# An antibody interface with a Bacillus WYL domain-containing protein

The target is a WYL domain-containing protein from Bacillus, and the sequence used here may represent a single domain of it. The binding site covers part of a helix, several strands and their adjoining loops, and presents a mixture of aromatic, polar and charged side chains. All structures and outcomes described here are computed, and none comes from a binding experiment.

Target sequence: MDFLLRRSMKENMPVEIIYDKGNEFSKRMINVFEIEQDHVKAFCYTRNQMRTFRTERILAVAPVQIVKNYSLNA

Starting antibody Fv: VH: EVQLVQSGAEVKKPGSSVKVSCKASGGTFSISEISWVRQAPGQGLEWMGGIGPSSGVTNYAQKFQGRVTITADESTSTAYMELSSLRSEDTAVYYCARLDLSPGSKGFNSWGQGTLVTVSS VL: NFMLTQPHSVSESPGKTVTISCTRSSGNIFYSPVYWYQQRPGSAPTTVIYRDSNRPSGVPDRFSGSIDSSSNSASLTISGLKTEDEADYYCQSLDSSLNNWVFGGGTKLTVL

Predicted complex (target, then binder):
Amino acid sequence: MDFLLRRSMKENMPVEIIYDKGNEFSKRMINVFEIEQDHVKAFCYTRNQMRTFRTERILAVAPVQIVKNYSLNA
Amino acid sequence: EVQLVQSGAEVKKPGSSVKVSCKASGGTFSISEISWVRQAPGQGLEWMGGIGPSSGVTNYAQKFQGRVTITADESTSTAYMELSSLRSEDTAVYYCARLDLSPGSKGFNSWGQGTLVTVSS
Amino acid sequence: NFMLTQPHSVSESPGKTVTISCTRSSGNIFYSPVYWYQQRPGSAPTTVIYRDSNRPSGVPDRFSGSIDSSSNSASLTISGLKTEDEADYYCQSLDSSLNNWVFGGGTKLTVL
Repeated sequence: MDFLLRRSMKENMPVEIIYDKGNEFSKRMINVFEIEQDHVKAFCYTRNQMRTFRTERILAVAPVQIVKNYSLNA
Repeated sequence: EVQLVQSGAEVKKPGSSVKVSCKASGGTFSISEISWVRQAPGQGLEWMGGIGPSSGVTNYAQKFQGRVTITADESTSTAYMELSSLRSEDTAVYYCARLDLSPGSKGFNSWGQGTLVTVSS
Repeated sequence: NFMLTQPHSVSESPGKTVTISCTRSSGNIFYSPVYWYQQRPGSAPTTVIYRDSNRPSGVPDRFSGSIDSSSNSASLTISGLKTEDEADYYCQSLDSSLNNWVFGGGTKLTVL
């Protein structure tokens, strides 16, 4: 779990998390900007917004599926 | 390739306001963070604030809180920075920078060409 | 909140290697990504390193970035120095507590 979050931060790689909101689980696509012992700060693609996630509530982390790859002009 | 084109140079009197525009092309404007950074003559880079264009959420450096307003218009892919109550020490080049967060992007800042704002009495 | 401290200036001869440091005053530099920018006189900054050690396309591989947790610092290393590398260099990192980006004070690199 920490490996993928750290790889996201180091490589600008989006990852998908399962997050425990207390009353339900949610799937979030995020780009990690900070990893501390008790929280992760990341850009959340659901709302296109920087968010803080409690580490203890992150239940799973997975790479983003390649078939959803975005093509961008750069 | 993301390109950022800023509005032209301005000369302002103390006490007035200036509004600088930053038009983005290429990439996905809504999936980014737009920052405003200034540089006084002979000085370093100073972060003023930023905006997430989709959410409209802004963050301002404490030094500029109350004088700076940052906005974005997704329909024109344009960000704006307005600085009020201008003083001579606000004379600087003002840059916009775009952090592209689109999946598949490299995730580094592209910079506008800069806008010289001169404040003189 | 924190400061990023860089040397005011560094100089070195063509073909040699220079390292520019960026020391974070509080908090752990390892927890947030570090960016490096090059600015030539009269020009806008350009990104030479992002997220600690990655190079944008078109940036020569003689530019490298690293993090040293023991000294709480980041470094930009430029090997095989060329006269075209003469510029100002800035580091940047995130102050997550204030959701603010922080720039280092800048380093003037002279290639003699």

Residues are numbered sequentially along each chain, without a standard antibody numbering scheme. Antibody residues are labelled heavy or light. Each candidate carries one mutation and is compared with the working design, the best-ranked sequence up to that point.

## Backbone contacts in CDR-L1 and CDR-H3

Light Y31->W is predicted to be very harmful. The tyrosine rests against target E36, while its backbone hydrogen-bonds to the backbone of target I35. With tryptophan, the antibody cannot be placed reliably on the target. The larger ring may be difficult to accommodate without disturbing that backbone pairing, and the starting sequence remains the working design.

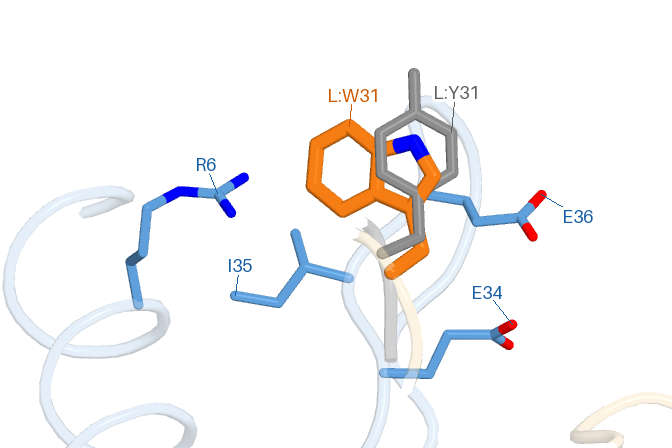
Light Y31->W laid onto the earlier pose, with the old side chain gray, the new one orange, and target R6, E34, I35 and E36 blue. Only one of the repeated predictions is pictured each time, with dashes for its possible hydrogen bonds; the description keeps to bonds found in a majority of the models.

The candidate with heavy L101->N is expected to be a much weaker binder. Leucine lies against target F33 and F43 and makes a backbone hydrogen bond to target Y45, whereas the asparagine variant has no dependable pose. A polar amide is probably a poor substitute for a hydrocarbon side chain between these aromatic rings, and leucine stays.

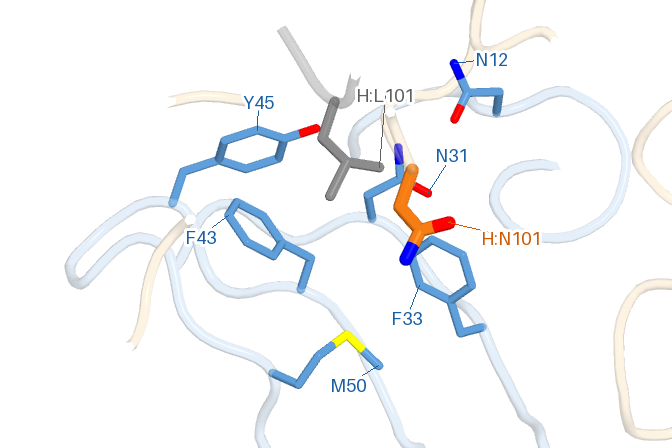
Heavy L101->N laid onto the earlier pose, near target F33, F43 and Y45.

Heavy S105->G is also predicted to weaken binding greatly and is set aside. Serine hydrogen-bonds to target N12 through its backbone, which glycine could do in principle, yet no trustworthy complex emerges. One possible explanation is that the added flexibility unsettles the loop conformation that presents this bond.

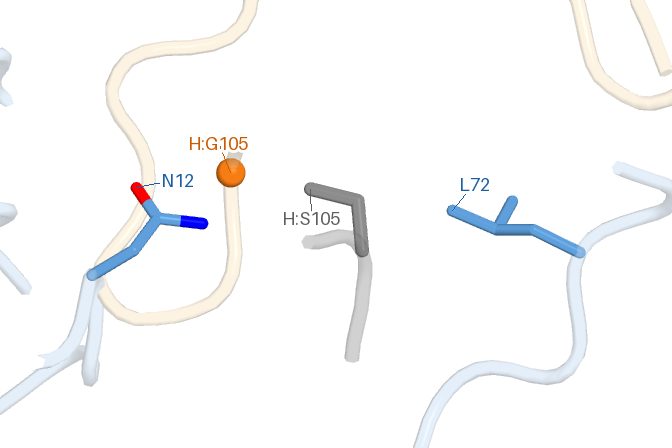
Heavy S105->G laid onto the earlier pose, with target N12 and L72.

## The light chain along the helix and strand

With light P33->V, the modelled interface improves greatly. Proline contacts target M9 and F33. Valine gives up the methionine contact, but stays against F33 and forms a backbone-to-backbone hydrogen bond with it. Proline has no backbone NH, so restoring that donor may explain part of the gain. Although light S96 loses its backbone hydrogen bond to target K41, this candidate becomes the working design.

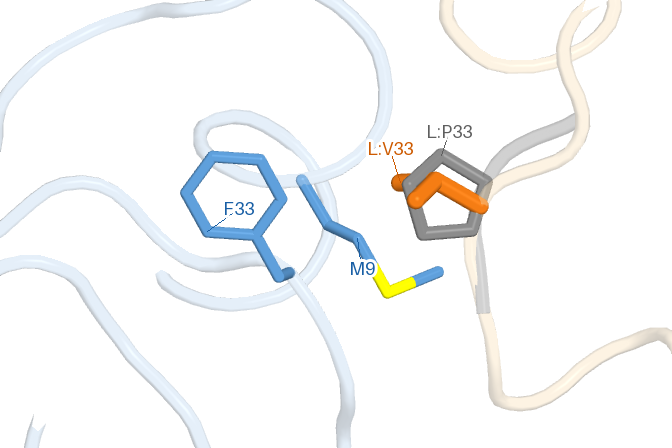
Light P33->V beside target M9 and F33.

The light S32->K candidate is predicted to bind more tightly. Serine offers a hydrogen bond to target E34, while lysine lies along E34 and forms salt bridges with both it and target E36. A long, positively charged side chain appears well matched to this acidic stretch, and the mutation is carried forward.

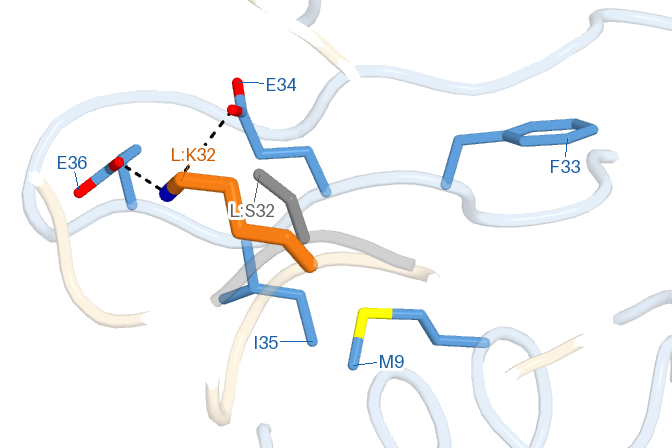
Light S32->K with target F33, E34, I35 and E36.

Light R51->E makes the modelled interface deteriorate sharply. Arginine hydrogen-bonds to the backbone of target S8, M9 and V32, bonds to target N12 and N31, and presses against target K10, N12 and F33. The glutamate variant yields no reliable pose and is rejected. Backbone carbonyls need hydrogen-bond donors, which suggests why a shorter, negatively charged acceptor cannot take over.

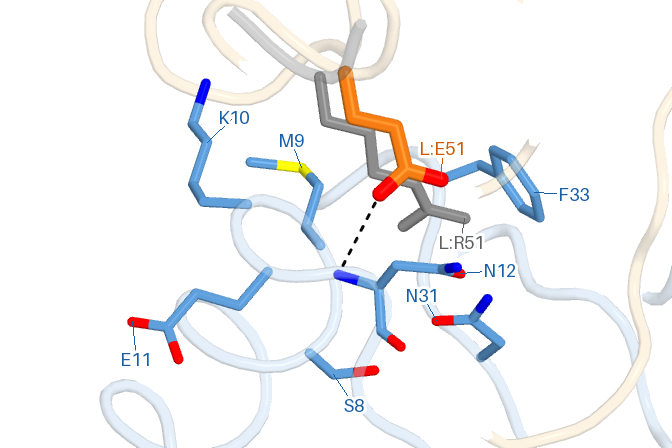
Light R51->E among target S8, M9, K10, N12, N31 and F33.

Light Y35->I is predicted to be harmful, so tyrosine is retained. It only grazes target F33, and isoleucine makes no consistent contact with the target. So marginal a contact does not readily explain the loss, although the ring might support neighbouring antibody residues.

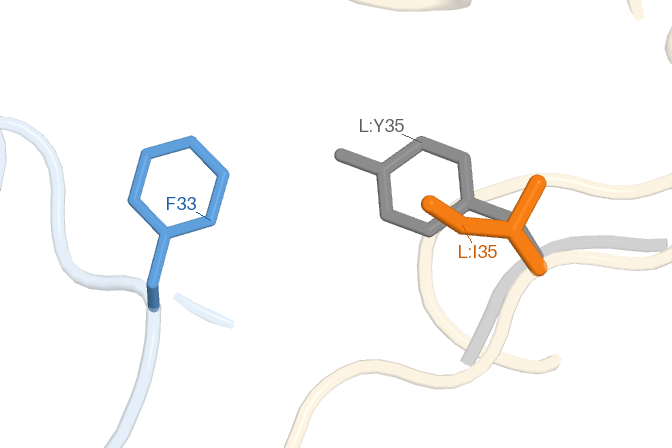
Light Y35->I near target F33.

## Positions around the aromatic patch

With heavy G107->V, the antibody is predicted to bind more weakly. Glycine scarcely reaches target N12, whereas valine sits against target N12 and F33, and light S96 gains contact with target E34. These added contacts do not account for the outcome. A branched side chain may strain or crowd the loop, and glycine is kept.

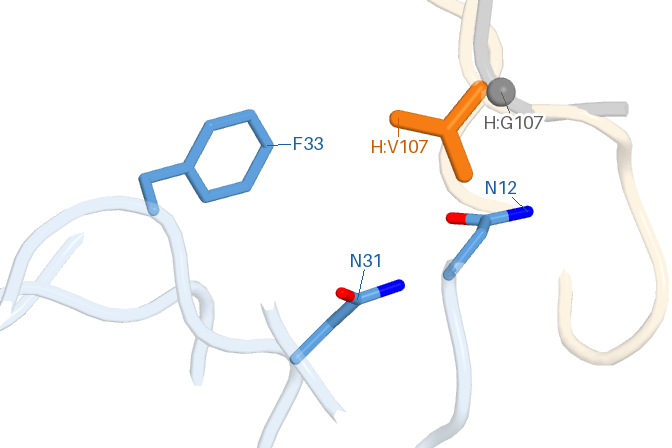
Heavy G107->V with target N12, N31 and F33.

Heavy G52->F is predicted to be helpful and joins the working design. This glycine has no lasting contact with the target, while phenylalanine settles against target F43, Q49 and M50, apparently filling unused space. Nearby, heavy S54 gains a hydrogen bond to target N48. Heavy S55 shifts its packing from target Q49 to N48 and bonds to the N48 backbone, so the benefit may extend beyond the ring itself.

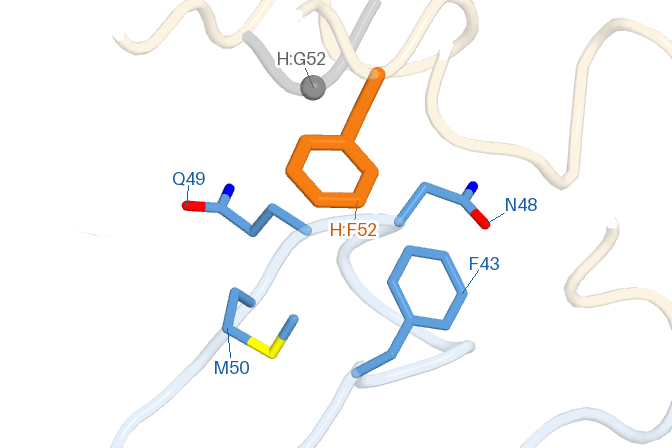
Heavy G52->F with target F43, N48, Q49 and M50.

The modelled interface deteriorates severely with light W101->V. Tryptophan lies against target F33, but valine maintains no contact with the target. Light L94 now meets F33, which apparently cannot compensate for the loss of the broad indole surface. The working design keeps its tryptophan.

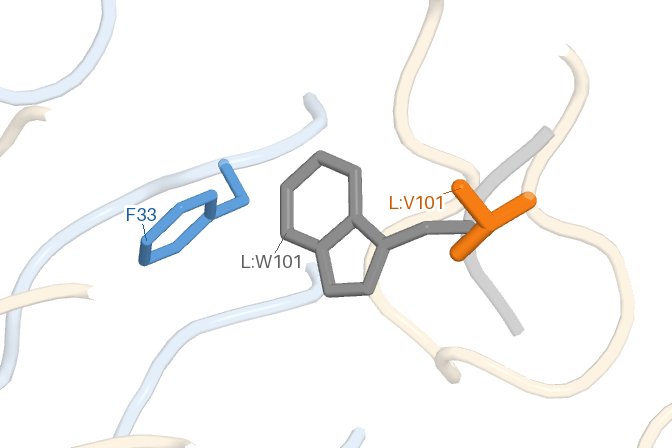
Light W101->V beside target F33.

Light V33->D is expected to give a far weaker binder. In the working design, valine still rests on target F33, although the earlier backbone hydrogen bond is no longer evident. Aspartate leaves the binding pose uncertain, plausibly because burying a charge beside an aromatic ring is costly. Both proline and valine offer a nonpolar surface here, and valine remains in place.

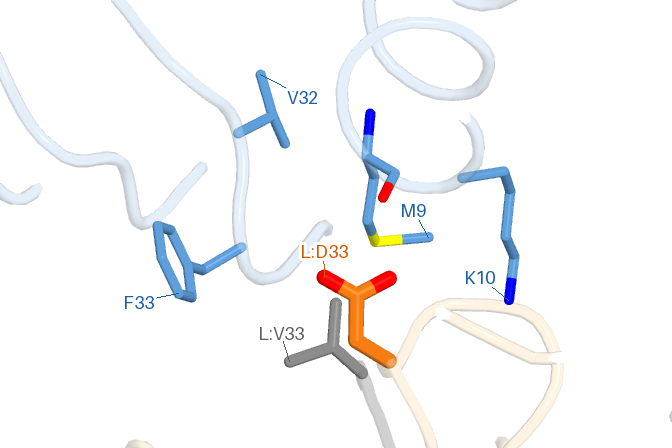
Light V33->D with target M9, K10, V32 and F33.

## Polar contacts near target K10, N12 and K41

Heavy K106->R is predicted to be harmless, with no clear benefit. Lysine only brushes target N12 in the working design, and the arginine variant makes a backbone hydrogen bond to it. The exchange preserves charge and the bond does not involve the new side chain, which may explain the similar ranking. The mutation is not adopted.

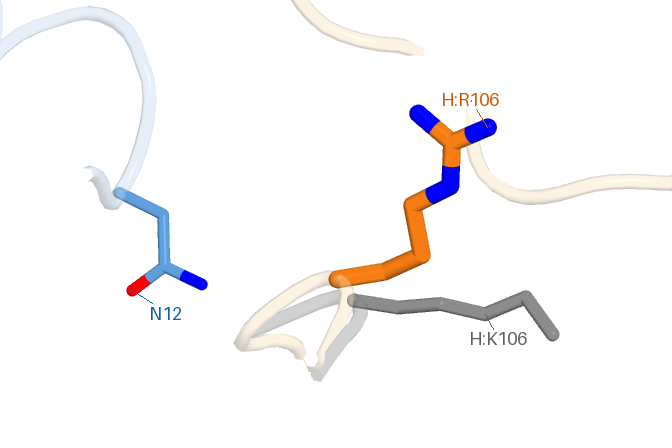
Heavy K106->R next to target N12.

The light R51->Y candidate is predicted to bind far more weakly and is discarded. Tyrosine keeps a hydrogen bond and packing with target N12, but loses the bonds to target S8, M9, N31 and V32 and the packing with K10 and F33. Together with the glutamate result, this suggests that the site depends on arginine's combination of reach, positive charge and hydrogen-bond donors.

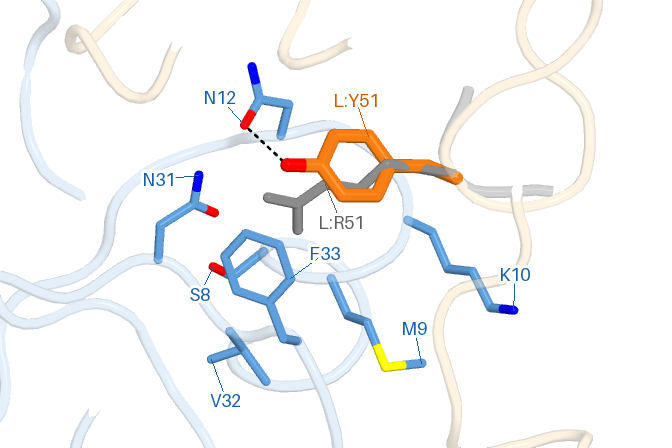
Light R51->Y among target S8, M9, N12, N31 and V32.

Light D52->S leaves predicted binding essentially unchanged. Aspartate contacts target K10 and forms a salt bridge with it, whereas serine has no persistent partner on the target. The ion pair may contribute little because water solvates the separated charges about as well. With no advantage to serine, aspartate stays.

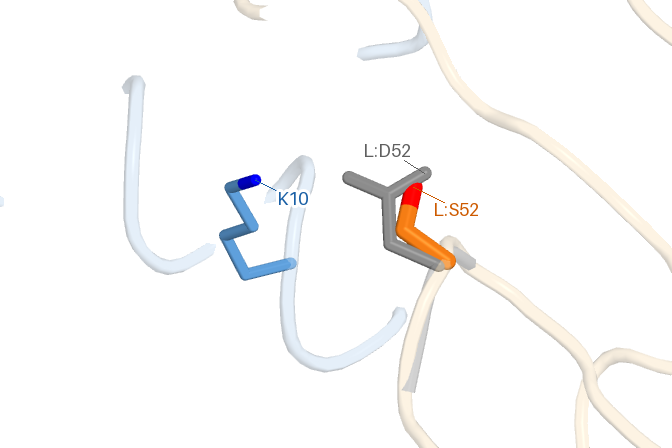
Light D52->S beside target K10.

Light N54->Y is predicted to be highly harmful and is not carried forward. Asparagine hydrogen-bonds to the backbone of target K10, and tyrosine exchanges that bond for contact with target E11. A compact amide probably suits the end of the target helix better than a bulky ring does.

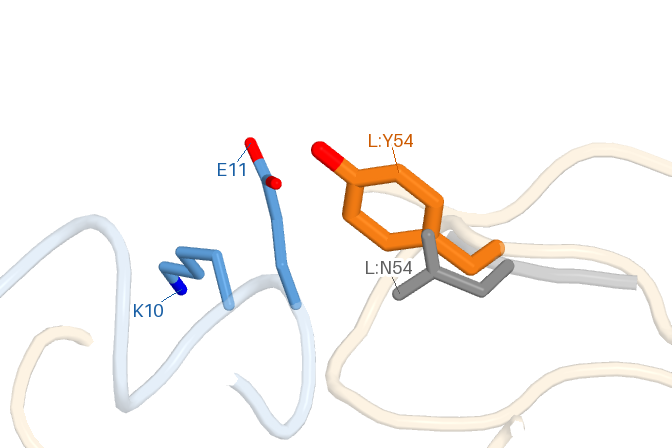
Light N54->Y with target K10 and E11.

Heavy G107->F is expected to produce a weaker binder, so glycine is again retained. The faint contact between glycine and target N12 gives way to a phenylalanine with no stable target contact. Heavy S105 also loses its backbone hydrogen bond to N12, while light L94 gains contact with target F33. Since valine is unfavourable too, the loop may need either the small size or the backbone freedom of glycine.

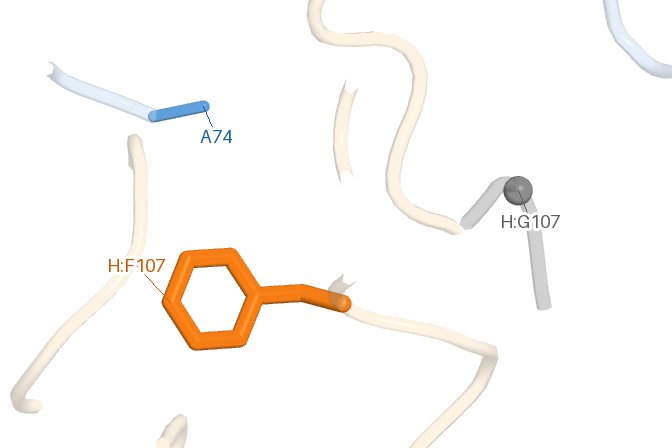
Heavy G107->F with target A74, showing the earlier antibody laid onto the new pose.

With light S96->L, the modelled interface deteriorates greatly. In the working design, serine hydrogen-bonds to target E34, contacts target K41 and once more makes a backbone hydrogen bond to that lysine. Leucine touches both residues but forms neither bond. Nonpolar bulk appears to be a poor replacement for a small hydroxyl among these charges, and the mutation is rejected.

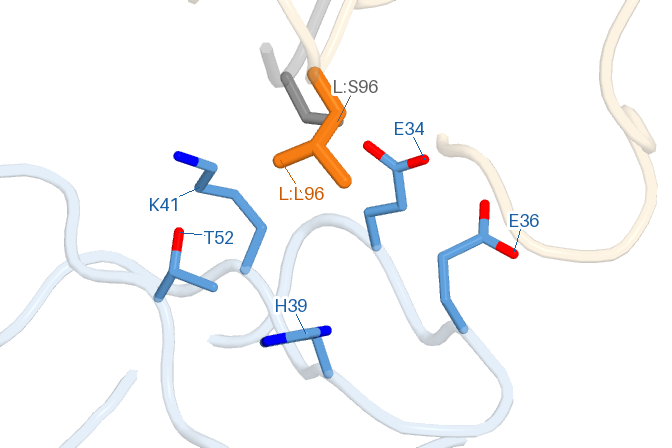
Light S96->L with target E34, E36, H39 and K41.

## The interface as a whole

The best design in the series combines light P33->V, light S32->K and heavy G52->F. It is predicted to bind much more tightly than the starting antibody, and its interface is modelled with confidence.

Final antibody Fv: VH: EVQLVQSGAEVKKPGSSVKVSCKASGGTFSISEISWVRQAPGQGLEWMGGIFPSSGVTNYAQKFQGRVTITADESTSTAYMELSSLRSEDTAVYYCARLDLSPGSKGFNSWGQGTLVTVSS VL: NFMLTQPHSVSESPGKTVTISCTRSSGNIFYKVVYWYQQRPGSAPTTVIYRDSNRPSGVPDRFSGSIDSSSNSASLTISGLKTEDEADYYCQSLDSSLNNWVFGGGTKLTVL

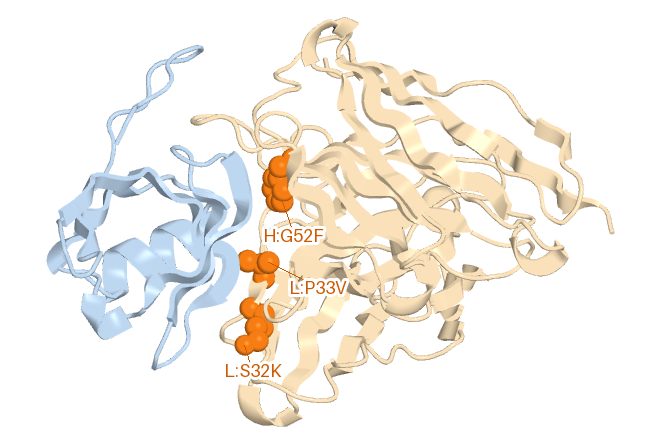
The final complex, with the target pale blue, the antibody pale orange and the side chains that differ from the start shown as orange spheres.

The predictions favour a binder that covers the target's aromatic patch with nonpolar side chains. Target F33 is met by heavy L99, heavy L101, light V33 and the large ring of light W101. An aromatic residue at heavy 52 extends this surface across target F43, Q49 and M50, while heavy I31 and P103 cover target Y45.

Around that patch, the predictions favour specific polar partners: arginine at light 51 for the target backbone at S8, M9 and V32, lysine at light 32 for target E34 and E36, asparagine at light 54 for the backbone of target K10, and serine at light 96 for target E34 and K41. They also favour keeping light Y31, light Y35, heavy S105 and heavy G107, possibly to preserve loop shape. Light 52 tolerates serine, and heavy 106 tolerates arginine.

The changes to avoid, according to these models, are polar or charged groups at heavy 101 and light 33, a small side chain at light 101, added bulk at heavy 107, and any exchange of the hydrogen bonds at light 51, 54 or 96 for packing alone.